Researcher: An aspartate ringed by the binder's CDR2 side chains marks this site on zebrafish leucine-rich repeat-containing protein 39 (lrrc39).

The target is: MTGVTVCCGTVNSIKALWETRIKKTKDDLKKEKEQKDRRAVGRLTGAWEDRIILAKLKEKIVTEEGRVILRIEKEEWKTLPPALVQLSQIQEWQLHRIGLQRIPRFISSFQSLIVLDLSRNSVTEIPKEIGKLTRLRELLLSYNRVSYVPEELGCCENLEKLELAMNRDLDELPTQLSNLKKLSHLDLSMNQFTTIPDCVVNLPSLEWLDMGSNILETLPDNIHRMEKLHTLWLPRNELEYLPDNISRMKSLDTLVLSKNKLRDIPPLMEGMSNLRFVNFRDNPLTYDVTLPDLNEDVEEEENDREMFGREFMNFYIQEARKRGSQNFTSVLNVMLEGVSETA

The starting nanobody is: EVQVVESGGGLVQPGGSLRLSCAASGFTFSSGSYAMAWYRQAPGNQHERVAIITSKGSTNYPDSVKGRFTISRDNAKNTGYLQMNSLKSEDTAVYYCAARYWGESGYRPEFDYWGQGTQVTVSS

In silico complex, binder last:
Amino acid sequence: MTGVTVCCGTVNSIKALWETRIKKTKDDLKKEKEQKDRRAVGRLTGAWEDRIILAKLKEKIVTEEGRVILRIEKEEWKTLPPALVQLSQIQEWQLHRIGLQRIPRFISSFQSLIVLDLSRNSVTEIPKEIGKLTRLRELLLSYNRVSYVPEELGCCENLEKLELAMNRDLDELPTQLSNLKKLSHLDLSMNQFTTIPDCVVNLPSLEWLDMGSNILETLPDNIHRMEKLHTLWLPRNELEYLPDNISRMKSLDTLVLSKNKLRDIPPLMEGMSNLRFVNFRDNPLTYDVTLPDLNEDVEEEENDREMFGREFMNFYIQEARKRGSQNFTSVLNVMLEGVSETA
Amino acid sequence: EVQVVESGGGLVQPGGSLRLSCAASGFTFSSGSYAMAWYRQAPGNQHERVAIITSKGSTNYPDSVKGRFTISRDNAKNTGYLQMNSLKSEDTAVYYCAARYWGESGYRPEFDYWGQGTQVTVSS
Repeated sequence: MTGVTVCCGTVNSIKALWETRIKKTKDDLKKEKEQKDRRAVGRLTGAWEDRIILAKLKEKIVTEEGRVILRIEKEEWKTLPPALVQLSQIQEWQLHRIGLQRIPRFISSFQSLIVLDLSRNSVTEIPKEIGKLTRLRELLLSYNRVSYVPEELGCCENLEKLELAMNRDLDELPTQLSNLKKLSHLDLSMNQFTTIPDCVVNLPSLEWLDMGSNILETLPDNIHRMEKLHTLWLPRNELEYLPDNISRMKSLDTLVLSKNKLRDIPPLMEGMSNLRFVNFRDNPLTYDVTLPDLNEDVEEEENDREMFGREFMNFYIQEARKRGSQNFTSVLNVMLEGVSETA
Repeated sequence: EVQVVESGGGLVQPGGSLRLSCAASGFTFSSGSYAMAWYRQAPGNQHERVAIITSKGSTNYPDSVKGRFTISRDNAKNTGYLQMNSLKSEDTAVYYCAARYWGESGYRPEFDYWGQGTQVTVSS
């Protein structure tokens, strides 16, 4: 918990370094352009600039493991030039921290795209043309300014990974997102979701979901429809209760619920045999429970084996059951004694 | 300095209505990514969120108040509101306005700015 600052410390350091490199690049490009303008006065100005831009883009293309990748880092590209469509065979865009403000509509020309990684830019909209990218497997837009997702994203039938973390005004998704039959990884953390959208619950292949640092107050009662979900990150929300049906999430391995408002743990969660990591830290649980002192000879195997938090959960459930039974028995005895006295 | 101040509480009979106001200063609703929420706390209970409005204007309510409470805001007046209708005795509580901010860096998206609270009492 302490020191985990995805956005602040590391981002600021990288931003400063990146800004220095961008300035140097701009100064070099300005000098280069001025020299070329003096040499080519009055000829091929538009066509020359297009060829220069295309040549620069071709220098950004790399091939890794048989994939053609456009990789731009440490350079300012607020917009992408239309000449880029001449390189439509590109299979991956890896464009990080380039200040990109918009995904161009000509993205639809890149029919070979498998990965579109535009993380840490200034993108405000996902264009409806995204739906033409039927080979797209990964769309990575974390740390941008996207405030809505177009229904046409549901046409990306091969999409397996969608990341929209830290799009700080994002609070809803189109119902058509449930059409993504292959989506297995969804990151919606650090946004303004007040509920888990129904379209997310209806994703048939979802295995990994992060909705941490949102404003969730409840989870849907039908959460168990997420039959393949093995990892669920929900820290730093406002959850007050877990639905009993959470215990029916048969594939769930990892469940993080730290820093919520949970009062209790559903007793049926004791039977979740696949649950290996569960975190209830910093919740106002009704009972104050301290784990029994573990055998001092059991060194740190639990920490090393990553079986974190399950022992606490099970012990809490057992203690709550004991204390609840004692209270019920006491109330029943008082009621029976009162009836006897009046009779 | 970011502040929110509640007003509009008071004594009302069952079935009555009240409108709470939340005046914001030190920020504007339109200049950043702010969500605004109303919480209540009765003696001996924990805070309960009764309404939230996101920066895009989406709203959510718990079942206990859904259909009776309406959250809204007026960006021009930099003020949020909670309209409470069909009040019941169990609505008696101190009501708090809270604002959550997501800065450009997004370090800790929690409700960081709370008002001092305004008392609402529903009794015959």

How do they meet?

Modeller: That aspartate is target D171, contacted by binder T54, K56 and S58. Nearby, binder W102 in CDR3 rests against target R168, Q192 and I215, while the framework reaches target E217 and E238. Numbering is sequential along each chain, not an antibody scheme. All structures and binding outcomes here are computational estimates, and none has been measured.

Researcher: The first trial mutates the binder from S to Y at position 55, W to T at position 102 and G to M at position 106. What happens?

Modeller: It ranks lower than the start, which remains the baseline. Y55 loses serine's side-chain hydrogen bonds to target D169 and Q192. T102 makes hydrogen bonds but gives up tryptophan's packing against target R168 and I215. These losses may outweigh M106's new contact with target M190, though no mutation is isolated.

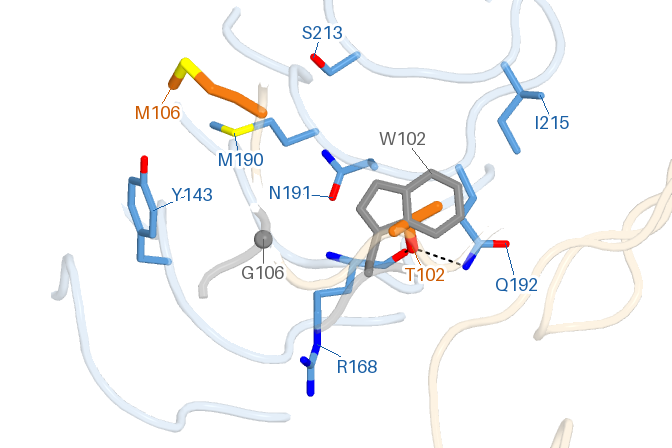
W to T at position 102 and G to M at position 106 near target R168, M190 and Q192, with old side chains gray, new ones orange and target residues blue. These views use one predicted model apiece and draw its polar contacts as dashes; only those that persist from model to model count as bonds in the text.

Researcher: What about T to K at position 54 with G to R at position 106?

Modeller: Computed binding goes down sharply, so the baseline is unchanged. K54 forms a salt bridge with target D171 but loses threonine's hydrogen bond to it, while R106 reaches target Y143 through its own backbone. A long side chain may fit poorly at position 54 despite its complementary charge.

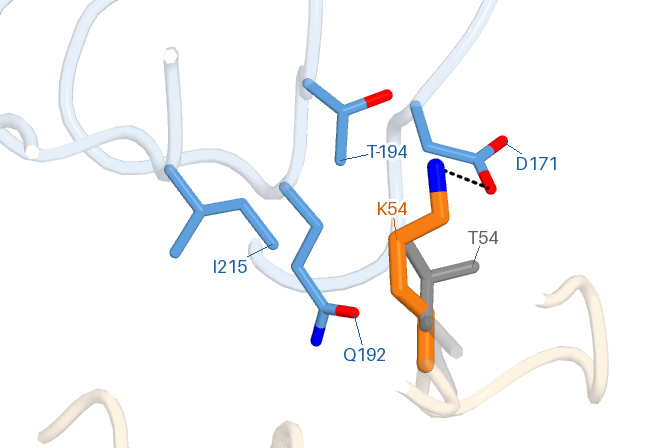
T to K at position 54, with target D171, Q192, T194 and I215.

Researcher: And P to K at position 62, S to Y at position 105 and F to Y at position 111?

Modeller: That set ranks higher and becomes the baseline. The framework proline only grazes target E217, whereas lysine forms a salt bridge with target E240. In CDR3, Y105 merely brushes target M166, and Y111 has no lasting contact. The new charge pair is the likeliest contributor, but the mutations arrive together.

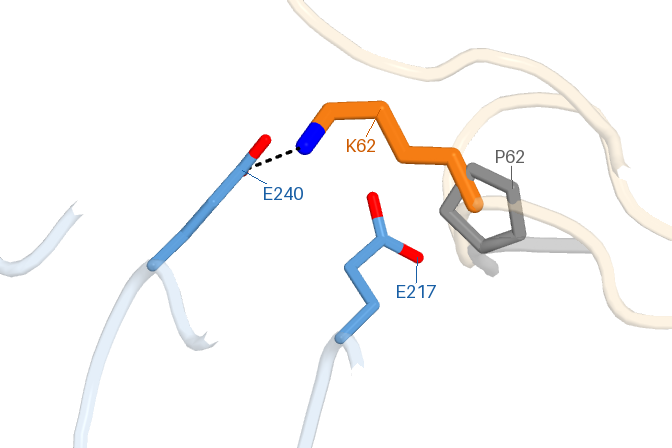
P to K at position 62, with target E217 and E240.

Researcher: How do G to S at position 103 and Y to W at position 107 fare?

Modeller: They are predicted to be tolerated, with no real gain, so the baseline stays. S103, like glycine, skims target M166 and R168, and W107 hardly reaches target R236. Elsewhere, binder Y105 picks up target A16 and T20, while W102 loses its packing against target N191.

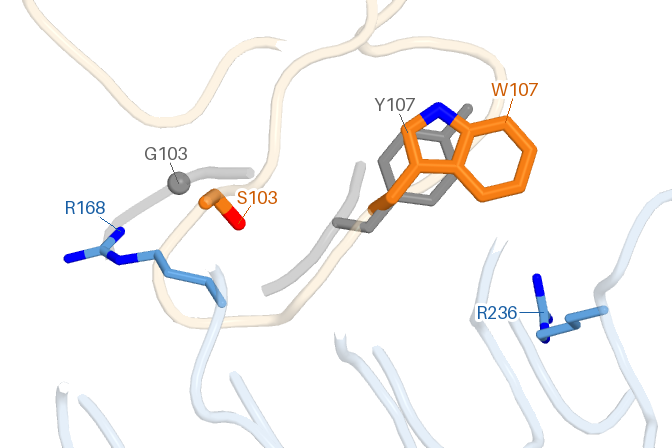
G to S at position 103 and Y to W at position 107 near target R168 and R236, with the old binder laid onto the new pose.

Researcher: Suppose Y to W at position 107 comes with G to D at position 103?

Modeller: This pair ranks slightly better and is carried forward. W107 now lays its broad ring against target I215 and E238, where tyrosine has no stable contact. Only position 103 differs from the previous trial, yet D103 scarcely meets the target, so it may act through the loop's shape.

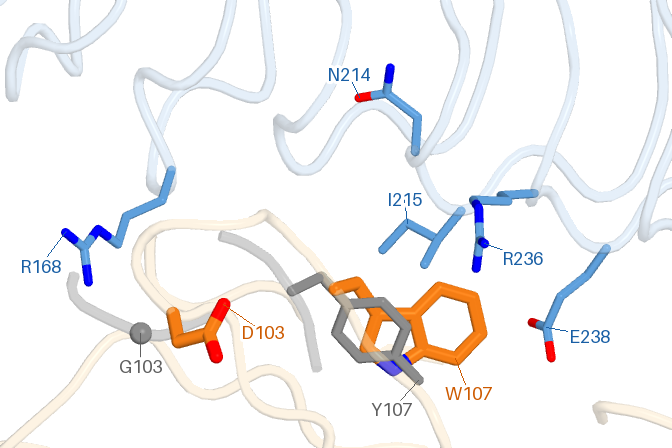
Y to W at position 107 and G to D at position 103, with target R168, I215 and E238.

Researcher: What follows from D to G at position 103 and P to D at position 109?

Modeller: Computed binding is about level, and the baseline holds. Neither position engages the target firmly. Binder W107 loses its packing against target I215 and E238, which suggests that this contact alone does not decide the ranking.

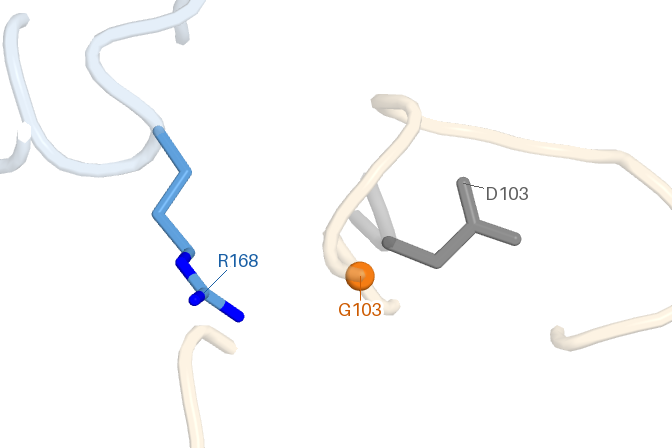
D to G at position 103, with target R168.

Researcher: Take K to T at position 56, N to Y at position 60, W to T at position 102 and Y to F at position 105. What then?

Modeller: This is expected to be a far weaker binder, and it is set aside. No reliable pose emerges, so the new contacts are unknown. In the baseline, K56 pairs with target D171 and E172, N60 lies against target T194, and W102 covers the patch around target Q192. Disturbing them together plausibly removes too much support.

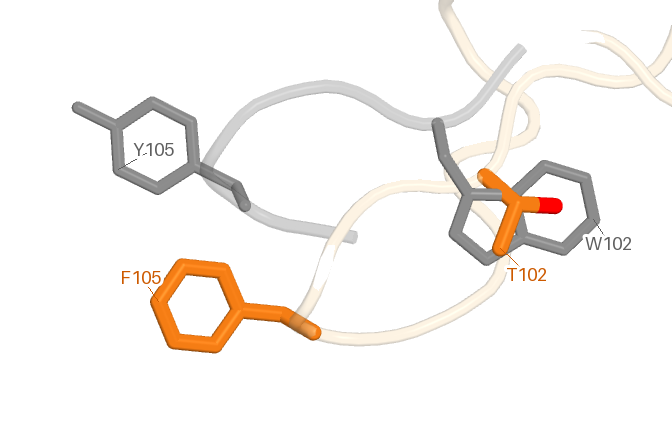
W to T at position 102 and Y to F at position 105, with the old binder laid onto the new pose and no target residue close enough to draw.

Researcher: What about G to D at position 32 with D to G at position 103?

Modeller: The pair is predicted to be damaging and is dropped. D32 in CDR1 brings a negative charge to the edge of target D169. Binder K56 loses its salt bridge to target E172, and W107 loses its packing. Since glycine at 103 is tolerated in another combination, suspicion falls on D32, perhaps through repulsion.

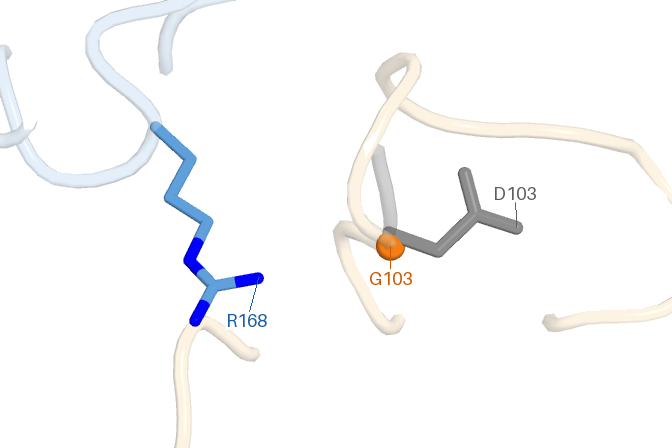
D to G at position 103, beside target R168.

Researcher: Another trial combines K to R at position 56, S to N at position 58, R to K at position 100, D to S at position 103 and Y to V at position 111. How does it compare?

Modeller: Computed binding goes up, and the whole set enters the baseline. R56 keeps the salt bridges to target D171 and E172, and K100 keeps the one to target E238. N58 preserves serine's hydrogen bond to target D171 and adds packing against it, while S103 and V111 stay peripheral. That closer fit may help, but N58 cannot take sole credit.

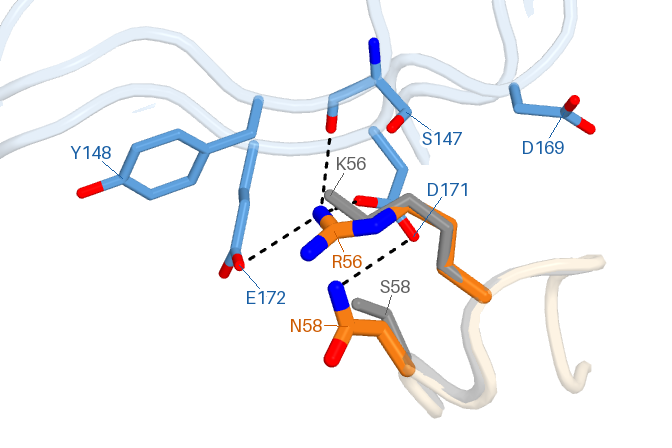
K to R at position 56 and S to N at position 58, with target S147, D169, D171 and E172.

Researcher: And R to K at position 56, K to R at position 62 and V to F at position 111?

Modeller: It ranks about the same, leaving the baseline in place. Binder position 56 still pairs with target D171 and E172, and position 62 with target E217 and E240. Either positive side chain seems to serve. F111 makes no persistent contact.

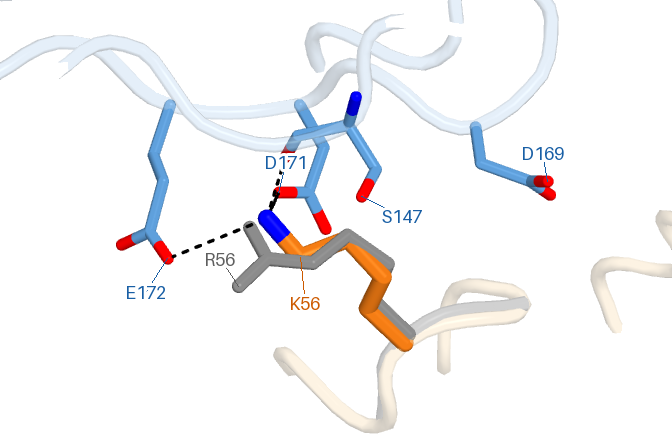
R to K at position 56, with target S147, D169, D171 and E172.

Researcher: How do S to D at position 55, N to S at position 60, W to S at position 102 and G to L at position 106 fare?

Modeller: They rank far worse and are dropped, with no dependable pose. D55 would put a negative charge beside target D169, and S102 lacks the ring that covers target R168, Q192 and I215. Either could contribute.

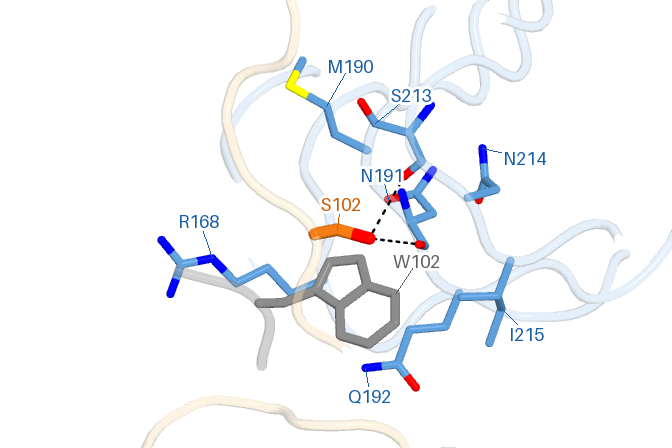
W to S at position 102, with target R168, N191, Q192 and I215.

Researcher: What if R to K at position 56 and K to R at position 62 come with Y to T at position 105 and V to L at position 111?

Modeller: That ranks slightly higher and becomes the baseline. K56 and R62 retain the salt bridges, and binder R49 gains one with target E217. The differences from the earlier trial with K56 and R62 are T105, which only grazes target M166 and M190, and L111, which has no lasting partner. Their own contacts do not explain the gain.

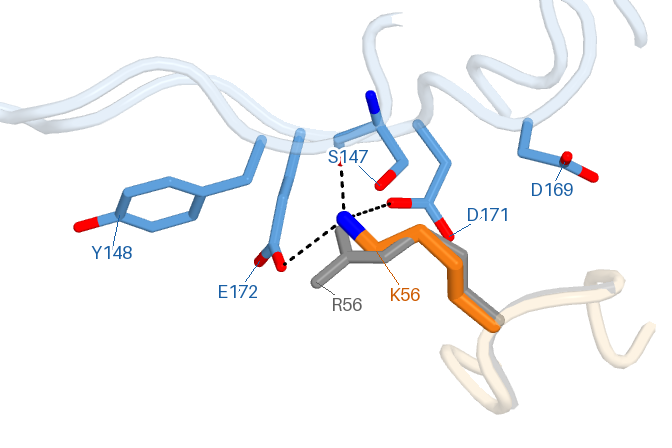
R to K at position 56, with target S147, Y148, D171 and E172.

Researcher: What does T to R at position 54 do alone?

Modeller: It is predicted to be severely damaging, and no trustworthy pose remains. Threonine fits against target D171 and Q192 and hydrogen bonds to the aspartate. As with lysine earlier, a long positive side chain appears not to suit this spot, so T54 stays.

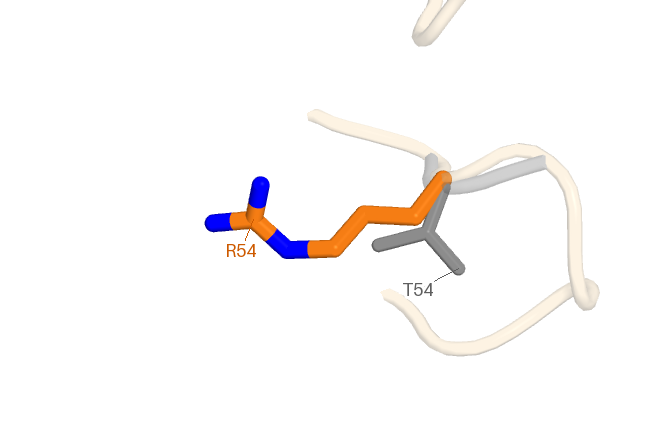
T to R at position 54, with the old binder laid onto the new pose and no target residue close enough to draw.

Researcher: And S to L at position 55 with E to D at position 104?

Modeller: Computed binding goes down, so neither is kept. D104 gains a salt bridge with target R168, but L55 trades side-chain hydrogen bonds to target D169 and Q192 for packing. Binder S33 also loses its hydrogen bond to target D169, which may leave that aspartate short of polar partners.

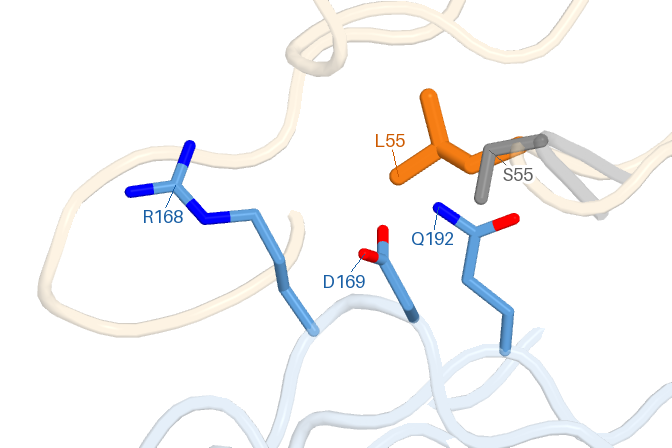
S to L at position 55, with target R168, D169 and Q192.

Researcher: What about A to T at position 99?

Modeller: The ranking is essentially unchanged, and the baseline stands. Neither side chain makes lasting contact with the target.

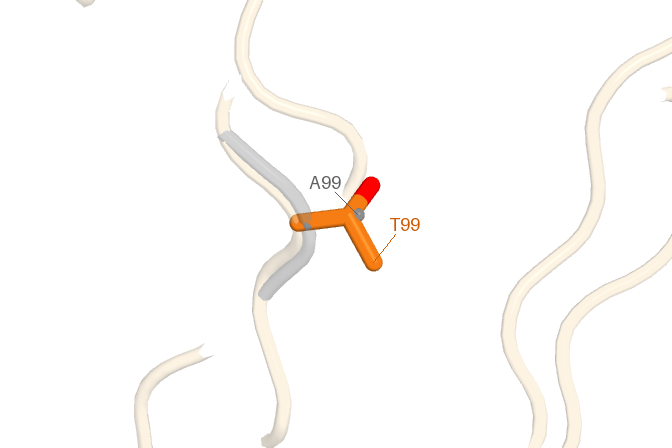
A to T at position 99, with no target residue close enough to draw.

Researcher: Which design comes out best overall?

Modeller: The one carrying N58, R62, K100, S103, T105, W107 and L111, which is expected to be a far stronger binder than the start: EVQVVESGGGLVQPGGSLRLSCAASGFTFSSGSYAMAWYRQAPGNQHERVAIITSKGNTNYRDSVKGRFTISRDNAKNTGYLQMNSLKSEDTAVYYCAAKYWSETGWRPELDYWGQGTQVTVSS

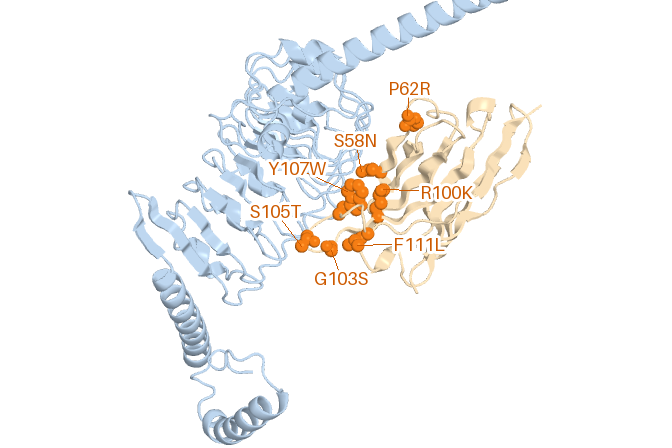
The final complex, with the target pale blue, the binder pale orange and side chains that differ from the start as orange spheres.

Researcher: What does this target want from a binder?

Modeller: The predictions favor compact polar side chains at binder positions 54, 55 and 58, hydrogen bonding around target D169, D171 and Q192. They favor lysine or arginine at 56 for target D171 and E172, at 62 for target E217 and E240, and at 100 for target E238. Tryptophan at 102 covers the patch from target R168 to I215, with weaker evidence for another at 107. They disfavor long positive side chains at 54 and possibly an acid near target D169. Every design replacing binder S55 or W102 also ranks lower, although always with other mutations alongside.